# Shaping a minibinder against a Cyclobacteriaceae Hpt domain

A tyrosine stands out on the helical face of this target, an Hpt domain-containing protein from Cyclobacteriaceae, because both helices of the starting 73-residue minibinder rest a phenylalanine against it.

Target sequence: MYQFISESSIYQYFGEDDPDMIREMIQIILDTNIHDLQELPLFYQENDFLTIKKRCHKAKPSMSYIGAVKTRKLLEEIEENLESSQALNEKLQAQLVSIKQELGDFLETVSK

Starting binder: LKEQKRETRRQIRAVFRAMMAVPADNDKNGKETKETDDAKAEEAVAMEDAFQAEFVTLVARSDALTALEKALQ

Predicted structure:
């Protein structure tokens, strides 16, 4: 059982009977959405709130697809409170570490 | 039905990749006016939203095809 992701959501969106698709889509999410969100502290240092908003907005659908509802809500809160969202980003960074581990663990269960 | 399901899954992969590949709007090739930068930003958001809507539609179609396959077997 995972703290953030949902196996049933992943199977629903990416196809329970298609492990290659599941692996490909999860790898894309890791390489784009997760990576992009892990860079947010750099943009907080620069007060580049437009970039922060864009990356959060782009990542929200993927959070739904992997079932990370808490993280999707956190992204929404960040978008609504950009200039006062430093503490929310600290929570997000911790969640991303867990999500990245959980997605890696899930990929091991799907491959064969 | 099998061919329709395979085609739908190919479309899902293509749409998801396209959605994730929408480029960031930057001054890559020199200076541009802010009107041009704003237009590119709006286009990128619209493309992302359109891809998301198509992705959800294709997933629903794939689910329906799977359910039909099970009902027929």
């Amino acid at each position: 059982m995972y703290q953030f992701i949902s196996e049933s959501s992943i199977y629903q969106y990416f196809g329970e009977d298609d492990p290659d698709m599941i692996r490909e889509m999860i790898q894309i999410i890791l390489d784009t959405n997760i990576h992009d969100l892990q860079e947010l502290p750099l943009f907080y240092q620069e007060n580049d709130f437009l970039t922060i908003k864009k990356r959060c907005h782009k990542a929200k659908p993927s959070m739904s697809y992997i079932g990370a509802v808490k993280t999707r809500k956190l992204l929404e809160e960040i978008e609504e409170n950009l200039e006062s969202s430093q503490a929310l980003n600290e929570k997000l960074q911790a969640q991303l570490v867990s999500i990245k581990q959980e997605l890696g663990d899930f990929l091991e269960t799907v491959s064969k | 039905l099998k061919e329709q399901k395979r085609e739908t899954r190919r479309q899902i992969r293509a749409v998801f990749r396209a959605m994730m590949a929408v480029p960031a709007d930057n001054d890559k090739n020199g200076k541009e006016t802010k009107e041009t930068d704003d237009a590119k930003a709006e286009e990128a958001v619209a493309m992302e939203d359109a891809f998301q809507a198509e992705f959800v539609t294709l997933v629903a179609r794939s689910d329906a095809l799977t359910a039909l396959e099970k009902a027929l077997q």

That tyrosine is Y65, and its binder partners are F16 on helix 1 and F55 on helix 2. Helix 1 runs from the target's acidic patch (D17, D18, E24), across hydrophobic M21, M25, I28 and I29, toward a basic stretch around K58. All structures and binding effects here come from computational prediction, not measurement. Each step mutates the incumbent, the best design so far.

## Step 1: F16D+A41W

The F16D+A41W variant may well bind less tightly than the incumbent, the prediction suggests. Binder F16 lies against target M25, I28, I29 and Y65, while A41 on helix 2 only grazes target K54. The variant has no reliable pose. Burying a carboxylate in that greasy patch is a plausible cost, though the tryptophan may contribute. Neither mutation is kept.

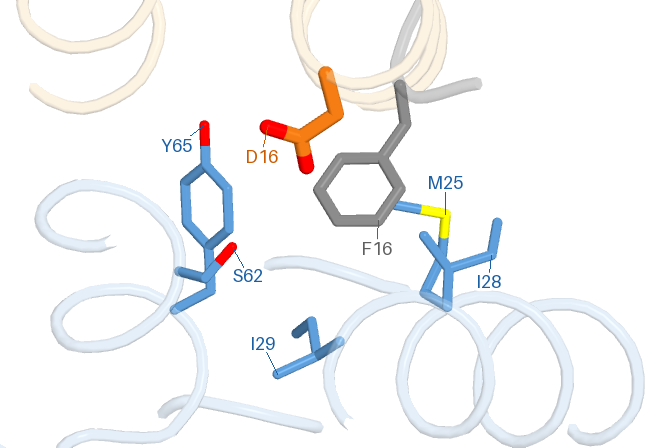
F16D beside target M25, I28, I29 and Y65, with the old side chain gray, the new one orange and target residues blue. In every panel, a dashed line is a polar contact in that particular model; the description keeps to bonds found in a majority of the models.

## Step 2: R9E+R13I+M20T

Consider R9E+R13I+M20T, which tends to worsen predicted binding. On helix 1, R9 pairs with target D17 and D18, R13 pairs with D18 and E24, and M20 covers target I28, T32 and N33. The variant cannot be placed with confidence, but reversing one positive charge and removing another probably suits the acidic patch poorly. The starting design stays.

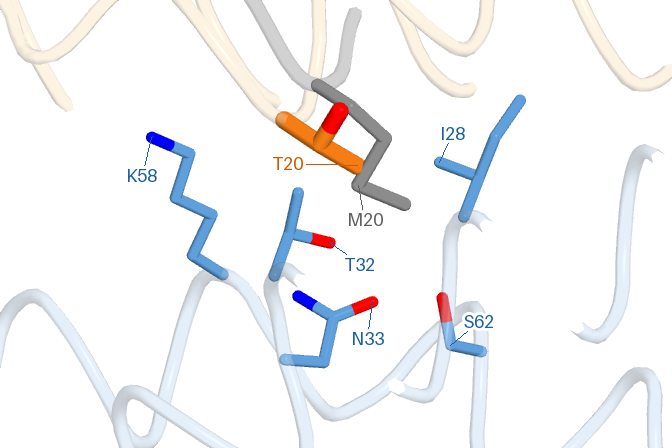
M20T near target I28, T32, N33 and K58.

## Step 3: R13I+M20W

R13I+M20W is expected to weaken the complex and is dropped. Isoleucine cannot reproduce binder R13's salt bridges, and tryptophan may be too bulky where M20 meets target I28, T32 and N33. With no trustworthy pose, both explanations remain inferences.

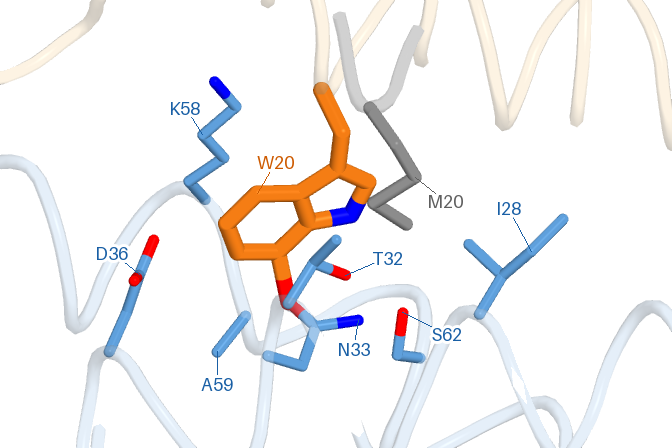
M20W among target I28, T32, N33, D36 and K58.

## Step 4: R13V

Checked in silico, R13V looks like a downgrade. Besides pairing with target D18 and E24, binder R13 lays its long stem against M21 and M25. Valine has neither the charge nor the reach. The new geometry is uncertain, but this single mutation shows that replacing R13 can be enough to hurt the prediction. The arginine stays.

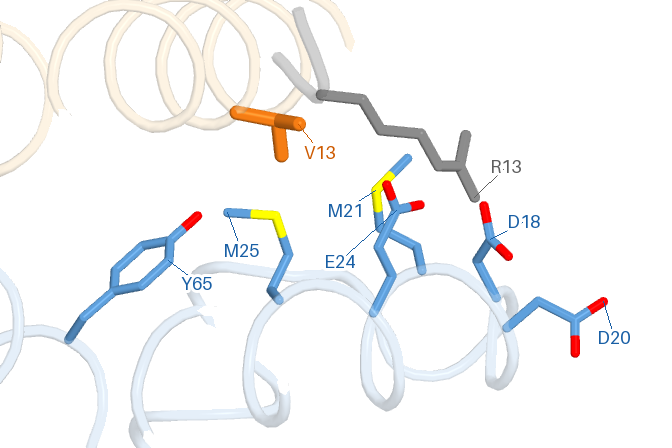
R13V with target D18, M21, E24 and M25.

## Step 5: F16Y+E48S+F55Y

With the incumbent as the baseline, F16Y+E48S+F55Y lowers predicted affinity. Both binder rings beside target Y65 gain a hydroxyl, including F55, which also touches target F14. On helix 2, serine shortens the side chain that meets target K58. No dependable pose emerges. The hydroxyls may be awkward to bury, but no one mutation can be blamed, and all are discarded.

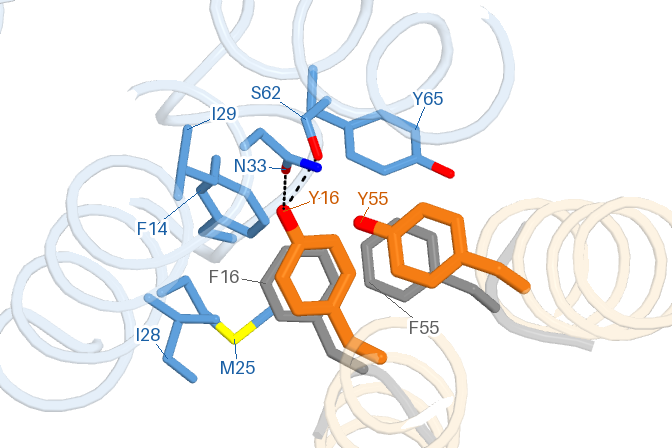
F16Y and F55Y amid target F14, M25, I28, I29 and Y65.

## Step 6: R17K+M20N+E48Q

As modelled, R17K+M20N+E48Q may well bind as tightly as the incumbent. Binder K17 keeps the salt bridge to target E24 and leans on I28. N20 retains the I28 contact and the backbone hydrogen bond to K58, and now hydrogen-bonds to target T32 and N33 where methionine packed. Binder Q48 still meets K58, and A24 picks up target K54. Each replacement seems to cover its predecessor's job, and the incumbent stands.

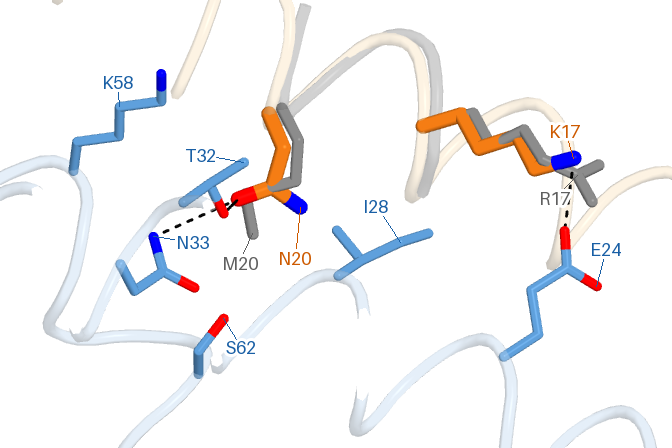
M20N and R17K facing target E24, I28, T32 and N33.

## Step 7: K5R+F16Y+F55L

Consider K5R+F16Y+F55L, which tends to worsen computed binding and is not retained. Arginine preserves the charge that binder K5 offers target D17, so suspicion falls on the hydroxyl at position 16 and the lost ring beside target F14 and Y65. The pose is too uncertain to confirm either idea.

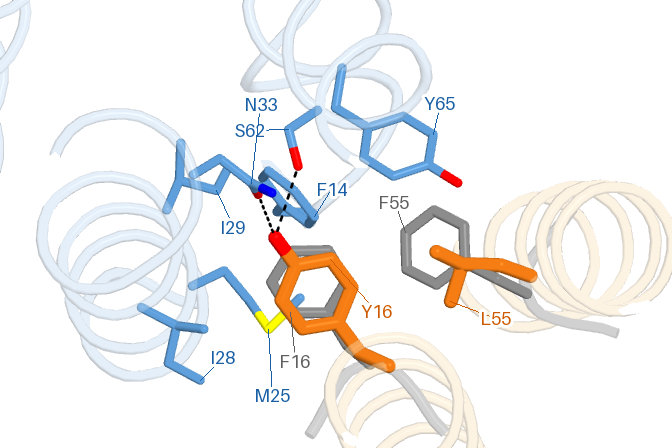
F16Y and F55L with target F14, M25, I29 and Y65.

## Step 8: D63N

D63N is expected to strengthen the complex. This helix 2 position only brushes target Q12 before and after, so its own contacts do not explain the gain. Elsewhere, binder R13 settles against target E24, and R17 against I28. Shedding a negative charge toward the acidic end of the site may help. The variant becomes the incumbent.

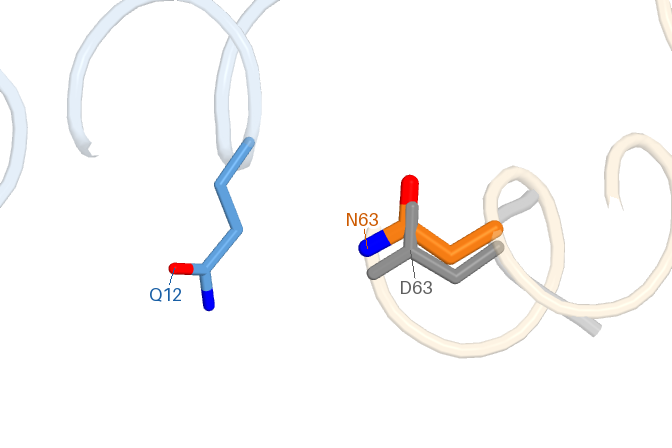
D63N beside target Q12.

## Step 9: I12K+F16Y+E48K

In silico, I12K+F16Y+E48K looks like a severe downgrade. One lysine replaces binder I12 against hydrophobic target M21, and another brings like charge toward target K58. Both are plausible liabilities, although no credible pose is available. F16Y has again appeared in a rejected set, without being tested alone.

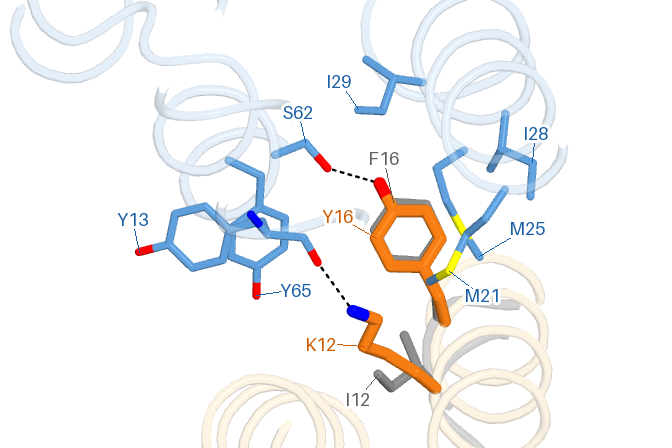
F16Y and I12K near target Y13, M21, M25 and Y65.

## Step 10: R9K+I12M+A24V

Relative to the incumbent, R9K+I12M+A24V raises predicted affinity. Binder K9 keeps the salt bridge to target D18 but not D17, and both K9 and M12 touch target M21. In the binder's loop, V24 rests on target R55 and K58, where alanine met K54. Neighboring D25 gains a salt bridge to target R55, and N26 a backbone hydrogen bond to T51.

Binder R13 loses its bridge to D18, and R17 its packing against E24. A better seated loop may outweigh those losses, though the mutations are not separated. All three carry forward.

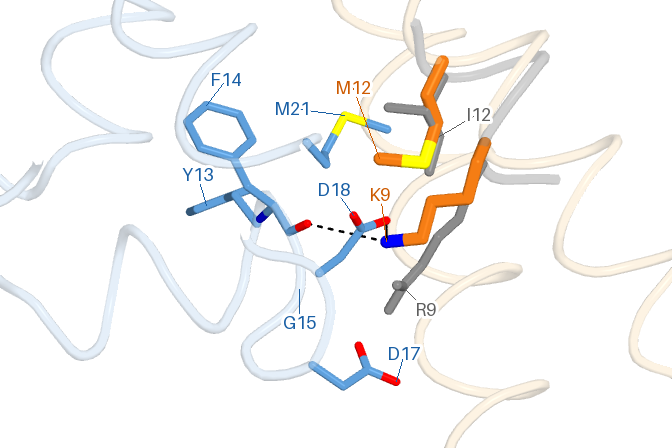
R9K and I12M alongside target F14, D17, D18 and M21.

## Step 11: K9L+R17I

The K9L+R17I variant may well bind less tightly than the incumbent, by prediction. Binder L9 still touches target M21 but cannot pair with D18, while I17 gives up the E24 salt bridge and scarcely reaches E24 or I28. The links from binder K5 to target D17 and from N26 to T51 also go. The acidic patch appears to need positive partners, and K9 and R17 stay.

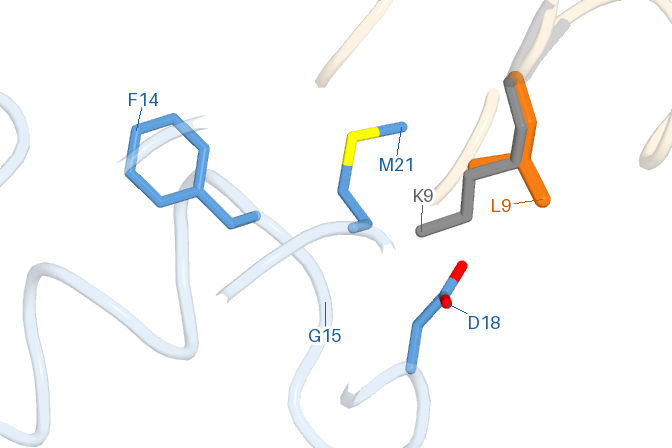
K9L with target F14, G15, D18 and M21.

## Step 12: P23W+N63Y

Consider P23W+N63Y, which tends to worsen modelled binding sharply. Binder P23 has no persistent target contact. Tryptophan reaches target K54 and K58, but neighboring V24 loses R55 and K58, and D25 loses its salt bridge. Binder N63, which by now hydrogen-bonds to the backbone of target Q12, becomes a tyrosine with no lasting partner. Proline may be holding the loop in shape, though either mutation could be costly. Both are rejected.

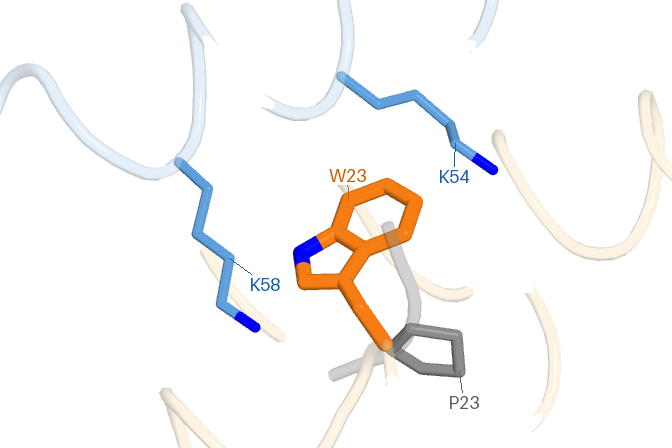
P23W next to target K54 and K58.

## Step 13: A41L+E48I

A41L+E48I is expected to strengthen the complex. On helix 2, L41 adds target K53 to alanine's contacts with L50 and K54, and I48 touches target H57 as well as K58. Binder V24 also gains K54. Lysines have long hydrocarbon stems, which may explain why this basic surface accepts aliphatic partners even at the price of an acid. The pair joins the incumbent.

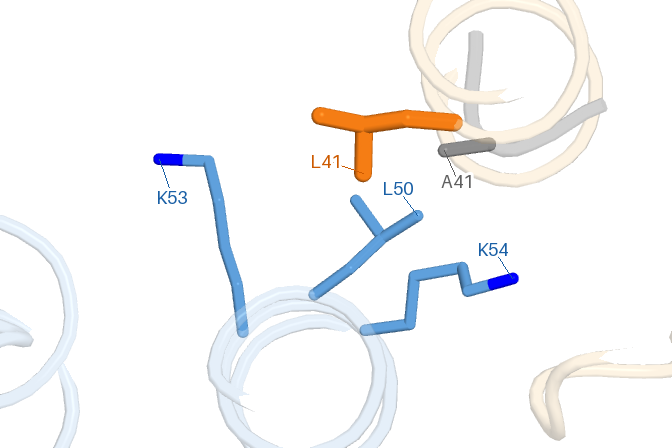
A41L against target L50, K53 and K54.

## Step 14: D25E+N26R

Checked computationally, D25E+N26R looks like a wash. In the binder's loop, E25 keeps the salt bridge to target R55 and adds a backbone hydrogen bond to K54. R26 packs and pairs with target D48, giving up asparagine's hydrogen bonds to D48, T51 and K54 and its contact with L50. The trades apparently cancel, and the incumbent is unchanged.

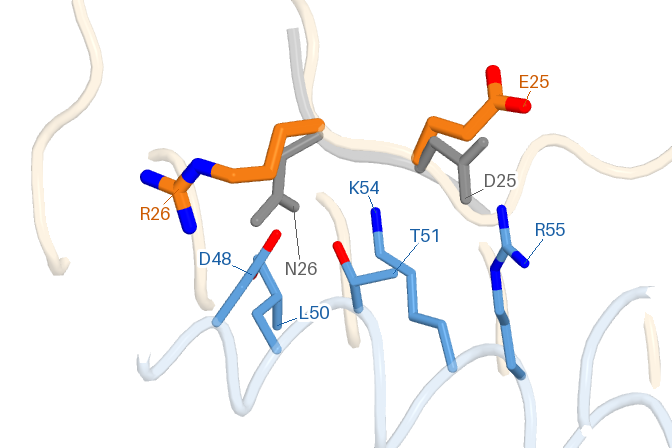
N26R and D25E near target D48, T51, K54 and R55.

## Step 15: I48Y+D49H

Against the incumbent, I48Y+D49H greatly lowers predicted affinity. Binder Y48 leaves target H57 for P61, still touching K58 and hydrogen-bonding to its backbone. H49 keeps aspartate's hydrogen bond to H57. Farther off, binder K9, M19 and D37 lose target F14, P61 and L50, respectively. The larger ring may shift the whole binder, and removing an acid near the basic stretch may also matter. Neither mutation survives.

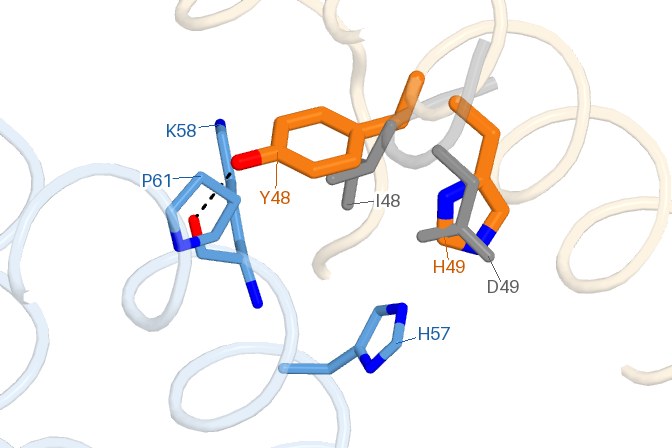
I48Y and D49H with target H57, K58 and P61.

## Step 16: D38E

Taken alone, D38E may well match the incumbent's predicted affinity. Neither acid at this helix 2 position steadily touches the target, and the charge is conserved. Binder L41 slips off target L50 at no evident cost. D38 is retained.

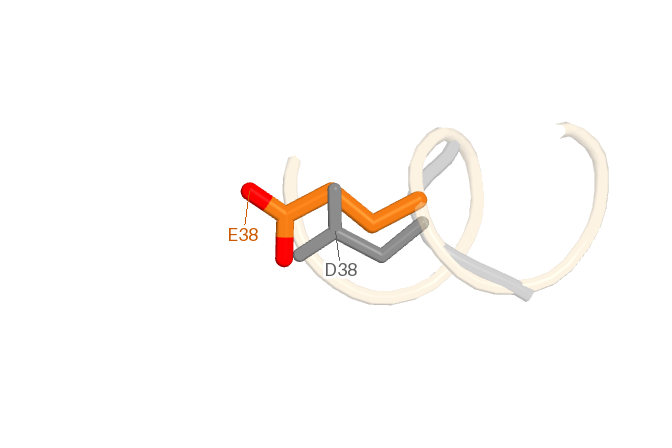
D38E, with no target residue close enough to draw.

## Step 17: K9E+M20L

Consider K9E+M20L, which tends to worsen predicted binding severely. Binder K9 pairs with target D18 and hydrogen-bonds to the backbone of F14; glutamate loses both and sets like charge beside D18. Binder L20 holds target K58 but leaves T32 and N33, and N26 loses its hydrogen bond to K54. Repulsion fits the other results at position 9, although leucine may share the blame. The incumbent stays.

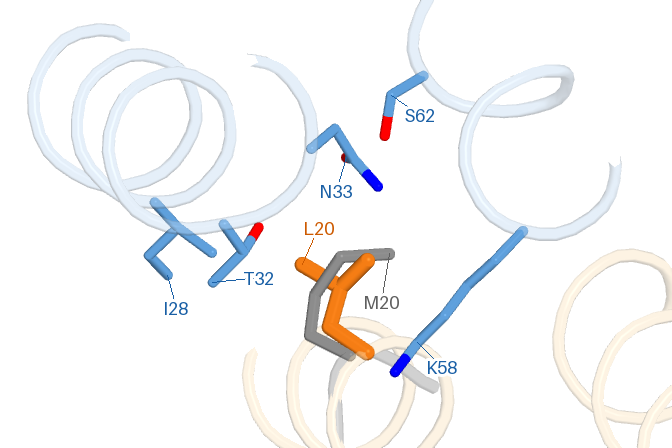
M20L among target I28, T32, N33 and K58.

## Step 18: D37K+Q52D

D37K+Q52D is expected to strengthen the complex. On helix 2, K37 touches target L50 as aspartate did, while D52 keeps glutamine's contact with target P61 and adds a hydrogen bond to Y65. Binder M20 gains packing against K58, and L41 loses L50. A carboxylate is a good acceptor for the tyrosine hydroxyl, which may explain the gain, but the charge reversal at 37 could contribute. Both are kept.

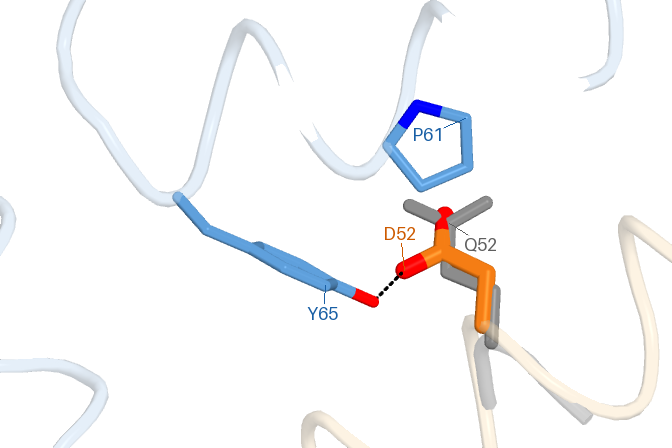
Q52D beside target P61 and Y65.

## The resulting design

The best design overall is that of step 18, which carries R9K+I12M+A24V+D37K+A41L+E48I+Q52D+D63N. It ranks far above the start in predicted binding, and its interface is modelled with confidence.

Final binder: LKEQKRETKRQMRAVFRAMMAVPVDNDKNGKETKETKDAKLEEAVAMIDAFDAEFVTLVARSNALTALEKALQ

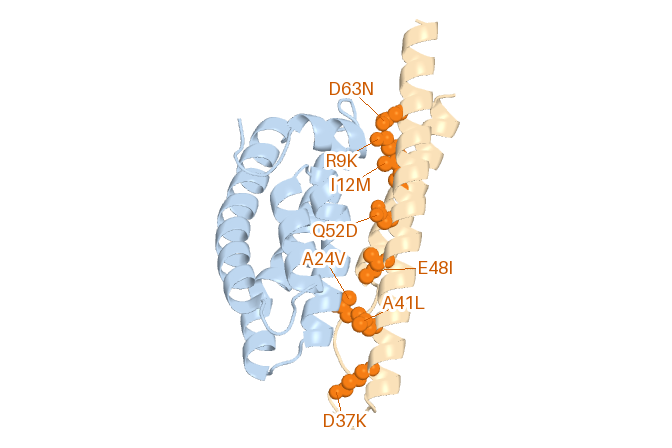
The final complex, with the target pale blue, the binder pale orange and side chains that differ from the start as orange spheres.

## What this target wants

At the target's acidic patch, the predictions favor long, positive side chains at binder positions 5, 9, 13 and 17. Lysine serves at 9 and appears acceptable at 17, while arginine is best kept at 13. Every variant with an acidic or aliphatic replacement at 9, 13 or 17 ranks lower.

In the hydrophobic center, they favor keeping binder F16 and F55, with methionine or isoleucine at 12, though these positions change only in combinations. Position 20 seems to need a side chain that reaches target T32 and N33, as methionine and asparagine do. Aspartate at 52 offers target Y65 a hydrogen bond, and asparagine is preferred to aspartate at 63.

Along the target's basic stretch, the predictions favor modest aliphatic residues at binder positions 24, 41 and 48, plus an acid at 25 for target R55. They argue against bulky aromatics at 23, 48 and 63, and against charges or hydroxyls in the hydrophobic center, with the caution that those mutations all come bundled with others.